Side-chain edits to a minibinder against an antitoxin SocA-like Panacea domain protein

The starting design is a 93-residue minibinder with four helices, modelled against a largely helical surface of an antitoxin SocA-like Panacea domain-containing protein from Microbacteriaceae. All structures and effects on binding described here come from computational prediction, not from laboratory measurement.

Target sequence: MTTAMTAASYLLTKSLTGDMQLQKLLYYSQAWHLAWTGRPLFDDTIEAWQKGPVVRCVWIDNKRGHIQPDKDGTGLSAYETDVINAVYETYGRHGGAALSGFTHVESPWIEAREGLDANAASRRPISRKTILKCMTRKSIHGDKLTPKPPAPQRDASDAQRFTAAADRQGAKWAETFAELRLR

Starting binder sequence: NDAEELRRAVVAWLYQQLQKRGFNINGIAIKDDDDDDDDDSLIEFLVKYLEKQGDKLKDYIKKKAGIELDDEQVKIVIEFIKSILKDLAKNAQ

Structure prediction before any mutation:
Amino acid sequence: MTTAMTAASYLLTKSLTGDMQLQKLLYYSQAWHLAWTGRPLFDDTIEAWQKGPVVRCVWIDNKRGHIQPDKDGTGLSAYETDVINAVYETYGRHGGAALSGFTHVESPWIEAREGLDANAASRRPISRKTILKCMTRKSIHGDKLTPKPPAPQRDASDAQRFTAAADRQGAKWAETFAELRLR
Amino acid sequence: NDAEELRRAVVAWLYQQLQKRGFNINGIAIKDDDDDDDDDSLIEFLVKYLEKQGDKLKDYIKKKAGIELDDEQVKIVIEFIKSILKDLAKNAQ
């Protein structure tokens, strides 16, 4: 796990079209990391602003020119870097206004703004659970804005849990499979 | 035996589907415990998707185990897959 500032420093080494694009790429980096790993990329809160998701400290420091671009990605794991790159490949061709529009029709931002007028200012946090659910469904559907997931990290514990569940159910279903007329 | 070969091929296919889509198995399990509607659960959503992949499943099983499944047998295999996913959700963490 890293920080939003560290991810932003890495993103700033890429060809960006403005401050709003940085924030949306940062949001989608968190969103797809949650969907692919079940864990956040960073612990920083993402707020449901009128023009879409924002990490406030990154917004402030970026407007002030206080974020140093870091092409080495210091403080990012190889996997975390791969996630950010995959997100950039999918979303980076869109400007901030288009990316804002994408977030406005997705449940994470919509639910965080429940009961607010469209133009209302807000600092309400966007739920990580809602982000994970939304992006997982997109990944299953294969929507055109679905990044290609990076190669998995070591999945030994995930493979063990999958195998254990498969073995438990395999034992329960053994008689059912034995009774199938196969071939 | 054929039943064991079928089971192993189905399990291998399911694992490949999860890996191909980049799904984290723990993420699927955690979300379903707190969801308010079974029709909107990630497990039911994934099962419906995998049902649409029935022809690919038949092809995989034929290639790996030499077993041809009919449509009723595919339904039974899909229920087995669903039981694995529910077990993962129940035994998360």

The binder's first and fourth helices lie against the target stretch that carries Phe162, Trp173 and Phe177. Its third helix and the loop residue Phe23 cover a second patch, running from target Lys133 to His141. Residues numbered above 93 always belong to the target, and lower numbers are the binder's unless stated otherwise. Each variant is made from, and compared with, the best design so far, called the parent.

Phe45→Leu/Leu88→Phe leaves predicted affinity about level with the parent's. In the third helix, Leu45 keeps target Arg137 and Ile140 but loses His141, while in the fourth, Phe88 keeps Arg161 and Phe162 but loses Ala165. New contacts elsewhere, including a backbone hydrogen bond between binder Asn24 and target Trp36, may offset these losses. Neither edit is kept.

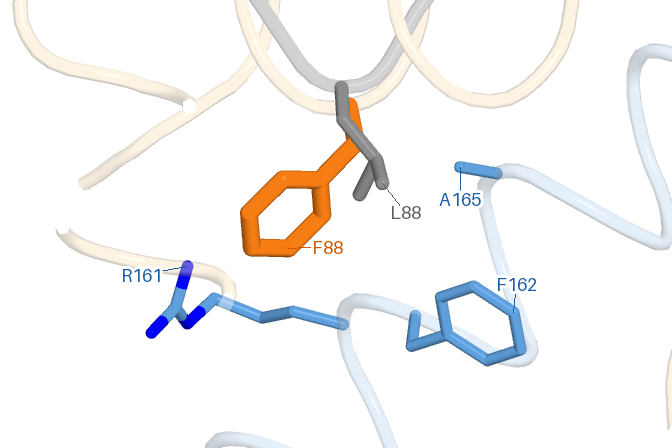
Leu88→Phe, with the old side chain in gray, the new one in orange, and target Arg161, Phe162 and Ala165 in blue. Only one of the repeated predictions is pictured each time, with dashes for its possible hydrogen bonds; the text follows the consensus of the predictions, so the two can differ.

With Asp2→Lys installed, the design is expected to be an equivalent binder. Either side chain rests on target Leu182 from the start of the first helix, which suggests that charge matters little here. Binder Glu68 gains a backbone hydrogen bond to Arg183, but the parent stays.

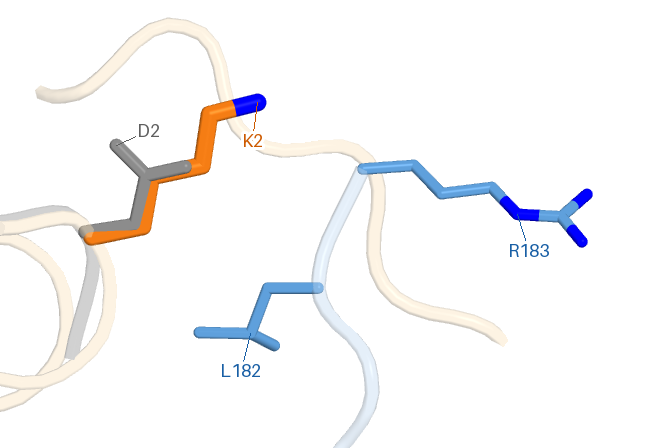
Asp2→Lys beside target Leu182 and Arg183.

Given Asp2→Leu/Gly27→Leu, the model expects essentially unaltered binding. Leu2 still meets Leu182. In the second helix, Gly27 only grazes the target, whereas leucine reaches target Ala35, Gly38 and Leu132. The added nonpolar contact brings no evident benefit, and the pair is set aside.

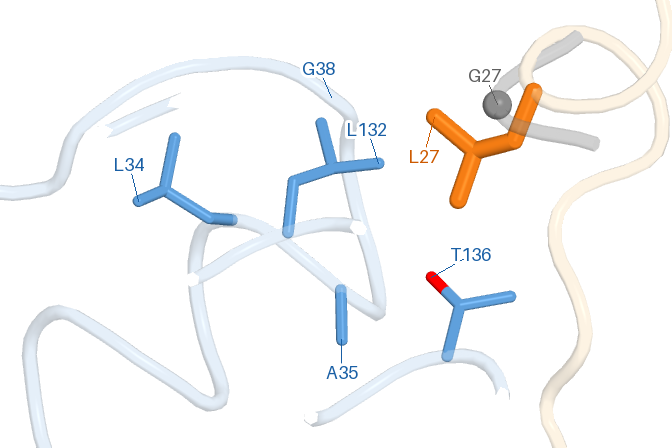
Gly27→Leu near target Ala35, Gly38 and Leu132.

Phe23→Ile improves predicted affinity greatly over the parent. The phenylalanine in this loop touches target Thr136 and Ile140, while isoleucine retains only Ile140. A compact, branched side chain may fit more easily against the target helix, although the contacts alone do not explain so large a gain. This variant becomes the parent.

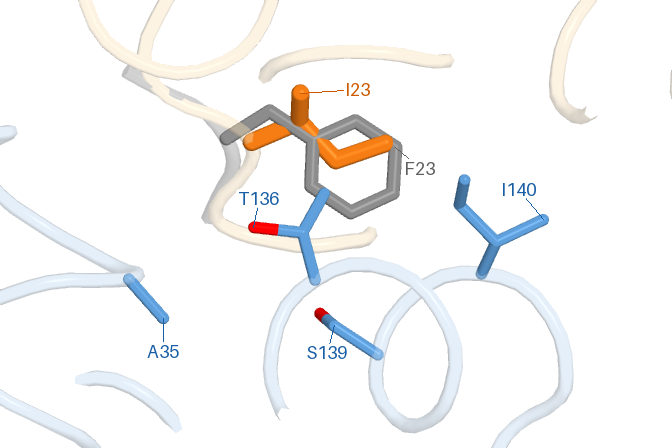
Phe23→Ile with target Thr136, Ser139 and Ile140.

Carrying Tyr49→Arg/Phe80→Met, the design is predicted to be an inferior binder. Arg49, in the third helix, exchanges packing against target Ile140 for a hydrogen bond to its backbone. In the fourth helix, Phe80 spans Gln169, Gly170, Trp173 and Phe177, of which methionine holds only Trp173, and the first helix also loses Leu182. Removal of the ring at position 80 is a plausible cause, but the two effects cannot be separated. Both edits are dropped.

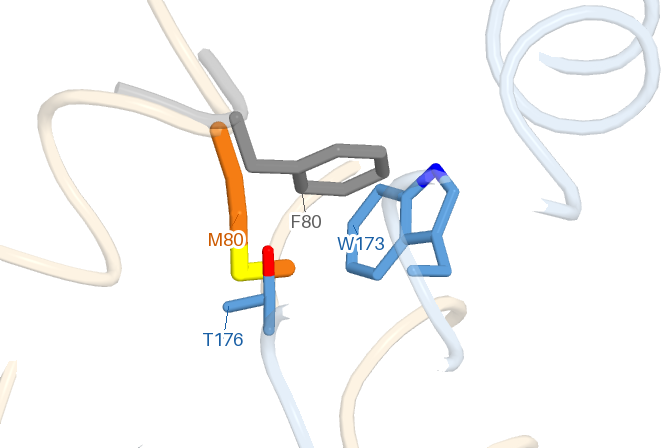
Phe80→Met near target Trp173 and Thr176, with the old binder superimposed on the new pose.

For Gly27→Val/Ile30→Val, computed binding is much the same as the parent's. Val27 settles against target Leu132 and Thr136, while the shorter loop residue Val30 keeps Leu132 and gives up Lys129. The changes may cancel, or both may be unimportant, and the parent is retained.

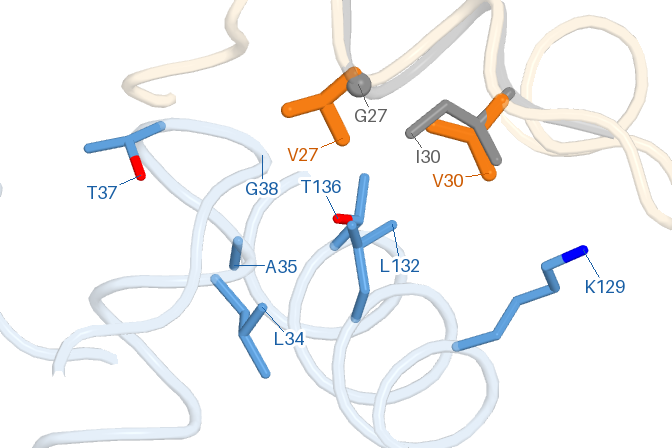
Gly27→Val/Ile30→Val with target Lys129, Leu132 and Thr136.

Predicted affinity is maintained after Tyr15→Met. Methionine lies against target Phe162 as tyrosine does, so this first-helix position appears to accept a flexible nonpolar chain in place of a ring. The edit is not carried forward.

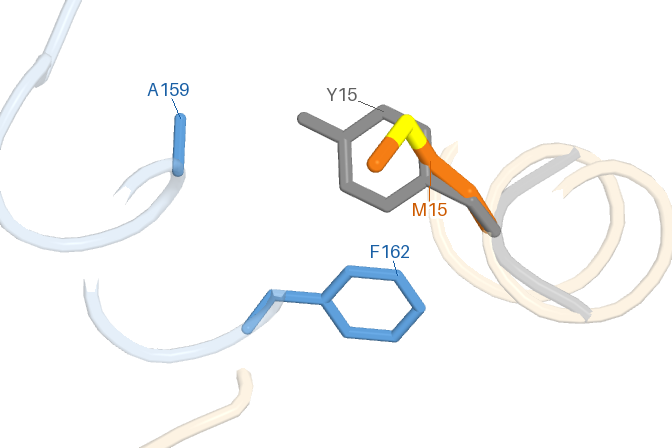
Tyr15→Met beside target Ala159 and Phe162.

With Arg21→Trp/Tyr49→Met in place, the model predicts a poorer binder. Trp21, in the first helix, leans on target Ile140, which arginine only brushes, and Met49 adds His141 to the Ile140 contact made by tyrosine. Elsewhere, however, binder Leu18 leaves Phe162, Lys31 loses its backbone hydrogen bond to Lys129, and Asp32 trades a salt bridge with Lys133 for other hydrogen bonds. These disturbances may outweigh the local gains, and the pair is discarded.

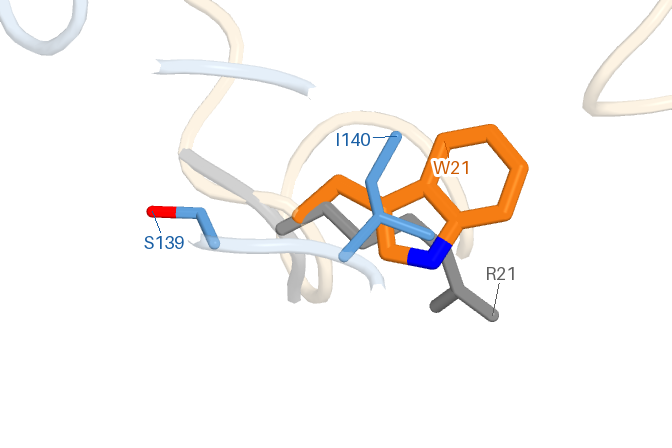
Arg21→Trp next to target Ser139 and Ile140.

Given Phe45→Ile, binding is expected to diminish. Phenylalanine covers target Arg137, Ile140 and His141, whereas isoleucine meets Lys133 and Arg137, and binder Ile23 loses Ile140 as well. Isoleucine branches close to the backbone and may be the wrong shape to cover Ile140 from here. The parent keeps Phe45.

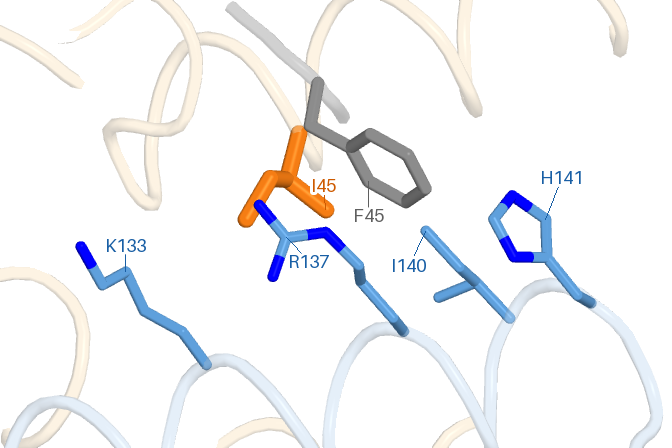
Phe45→Ile among target Lys133, Arg137, Ile140 and His141.

Asn91→Gln holds modelled affinity near that of the parent. The longer side chain, late in the fourth helix, reaches target Arg168, with which asparagine has only marginal contact. This addition is probably too peripheral to matter, and it is not adopted.

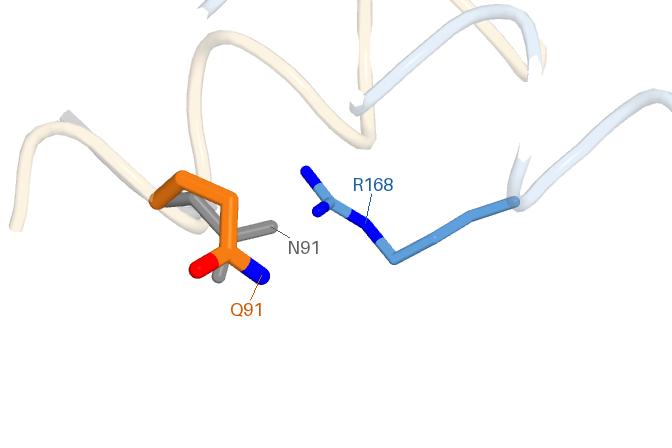
Asn91→Gln beside target Arg168.

With Ile30→Leu, the predicted result is a comparable binder. Like valine before it, leucine keeps target Leu132 and loses Lys129, suggesting that this loop residue's contact with the lysine is dispensable. The parent is unchanged.

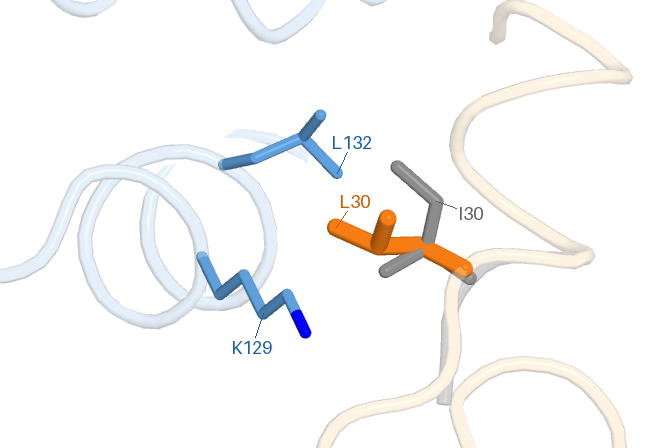
Ile30→Leu with target Lys129 and Leu132.

For Leu42→Phe, the model expects weaker binding. Leucine, in the third helix, sits against target Lys133, Thr136 and Arg137, but phenylalanine misses Arg137. Binder Asp40 also loses its backbone hydrogen bond to that arginine, and Leu46 parts from Ile140. The bulkier ring seems to unsettle the seating of this helix, and the edit is rejected.

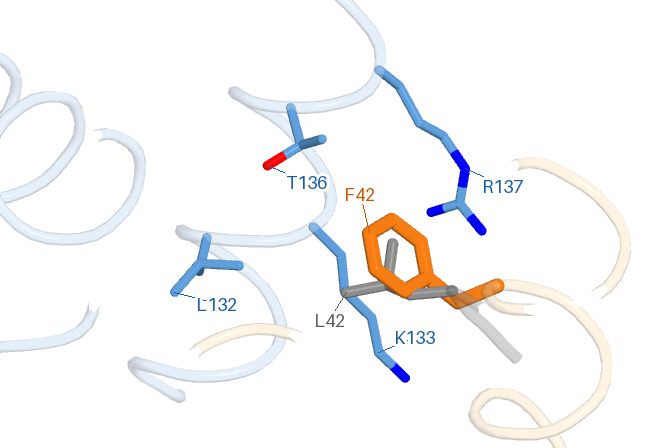
Leu42→Phe against target Lys133, Thr136 and Arg137.

Predicted affinity falls far below the parent's after Phe80→Ser. Serine still touches target Trp173 and forms a hydrogen bond to Thr176, but it gives up Gln169, Gly170 and Phe177. As in the variant containing Met80, the first helix loses Leu182 while binder Arg7 gains a salt bridge with Asp167. This single edit isolates position 80 and implies that the new polar contacts cannot replace a broad aromatic face. Phe80 stays.

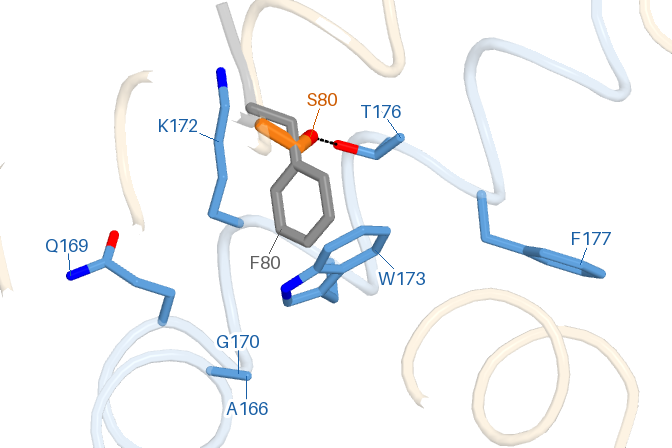
Phe80→Ser with target Gln169, Gly170, Trp173, Thr176 and Phe177.

With Leu14→Ala installed, the design is modelled as a weaker binder. Leucine presses on target Phe162 from the first helix, and alanine scarcely reaches it. The loss of nonpolar cover is the likely cost, even though binder Ile84 now touches the same ring. The edit is not kept.

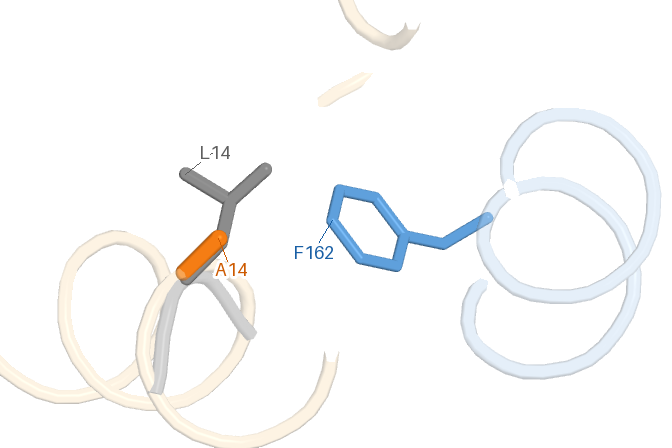
Leu14→Ala beside target Phe162.

Given Tyr15→Trp/Phe45→Leu, the model expects improved binding. Tryptophan keeps target Phe162 and extends to Ala159, while Leu45 here preserves the contacts with Arg137, Ile140 and His141. Binder Arg21 also gains a hydrogen bond to the backbone of Ser139. The larger ring may cover the target more fully, and leucine, branching farther from the backbone than isoleucine, may reach Ile140 more easily. Neither edit is tested alone, so the gain belongs to the pair, and both are carried forward.

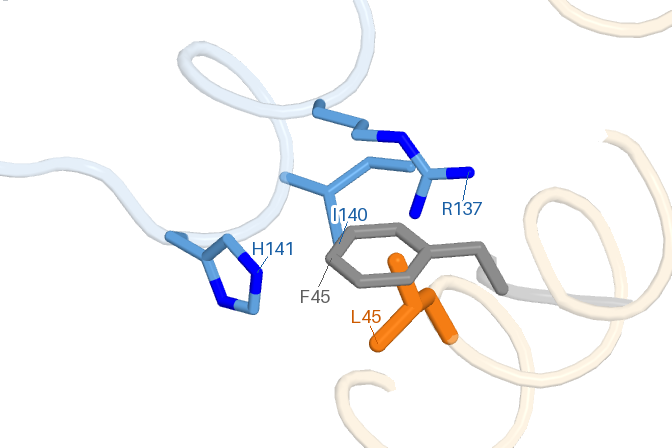
Phe45→Leu with target Arg137, Ile140 and His141.

The best design overall thus carries Tyr15→Trp/Phe23→Ile/Phe45→Leu. It is predicted to bind far better than the starting design, and its interface is modelled with confidence.

Final binder sequence: NDAEELRRAVVAWLWQQLQKRGININGIAIKDDDDDDDDDSLIELLVKYLEKQGDKLKDYIKKKAGIELDDEQVKIVIEFIKSILKDLAKNAQ

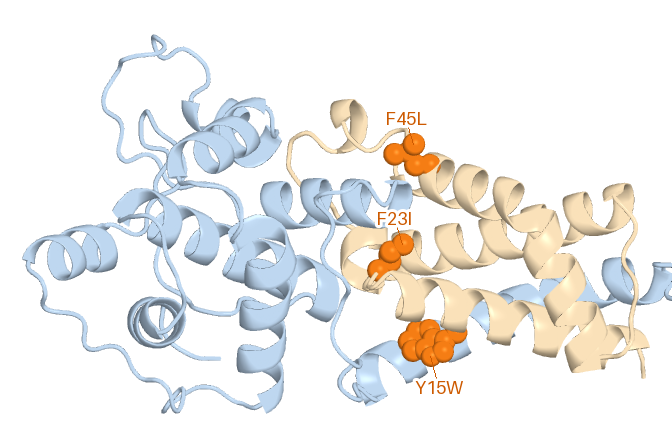
The final complex, with the target in pale blue, the binder in pale orange, and the side chains from Tyr15→Trp/Phe23→Ile/Phe45→Leu as orange spheres.

The predictions favor a binder that covers two target patches with well-fitted nonpolar side chains. On the first, they favor an aromatic Phe80 against target Trp173 and Phe177, and Leu14 with a large residue at position 15 around Phe162. Binder Ser83 and Asp87 supply polar contacts alongside, to Gln169 and its neighbors, although their contribution is untested. On the second patch, around target Arg137 and Ile140, the preference is for isoleucine at position 23, leucine at 42, and phenylalanine or leucine at 45, with Leu45 and Trp15 together giving the best result.

The predictions disfavor small side chains at positions 14 and 80, phenylalanine at 42 and isoleucine at 45. Replacing Tyr49 also warrants caution, though that evidence comes only from paired edits. The substitutions tried at positions 2, 27, 30 and 91 make little computed difference, so side-chain shape at the two patches appears to matter more than additional contact at their edges.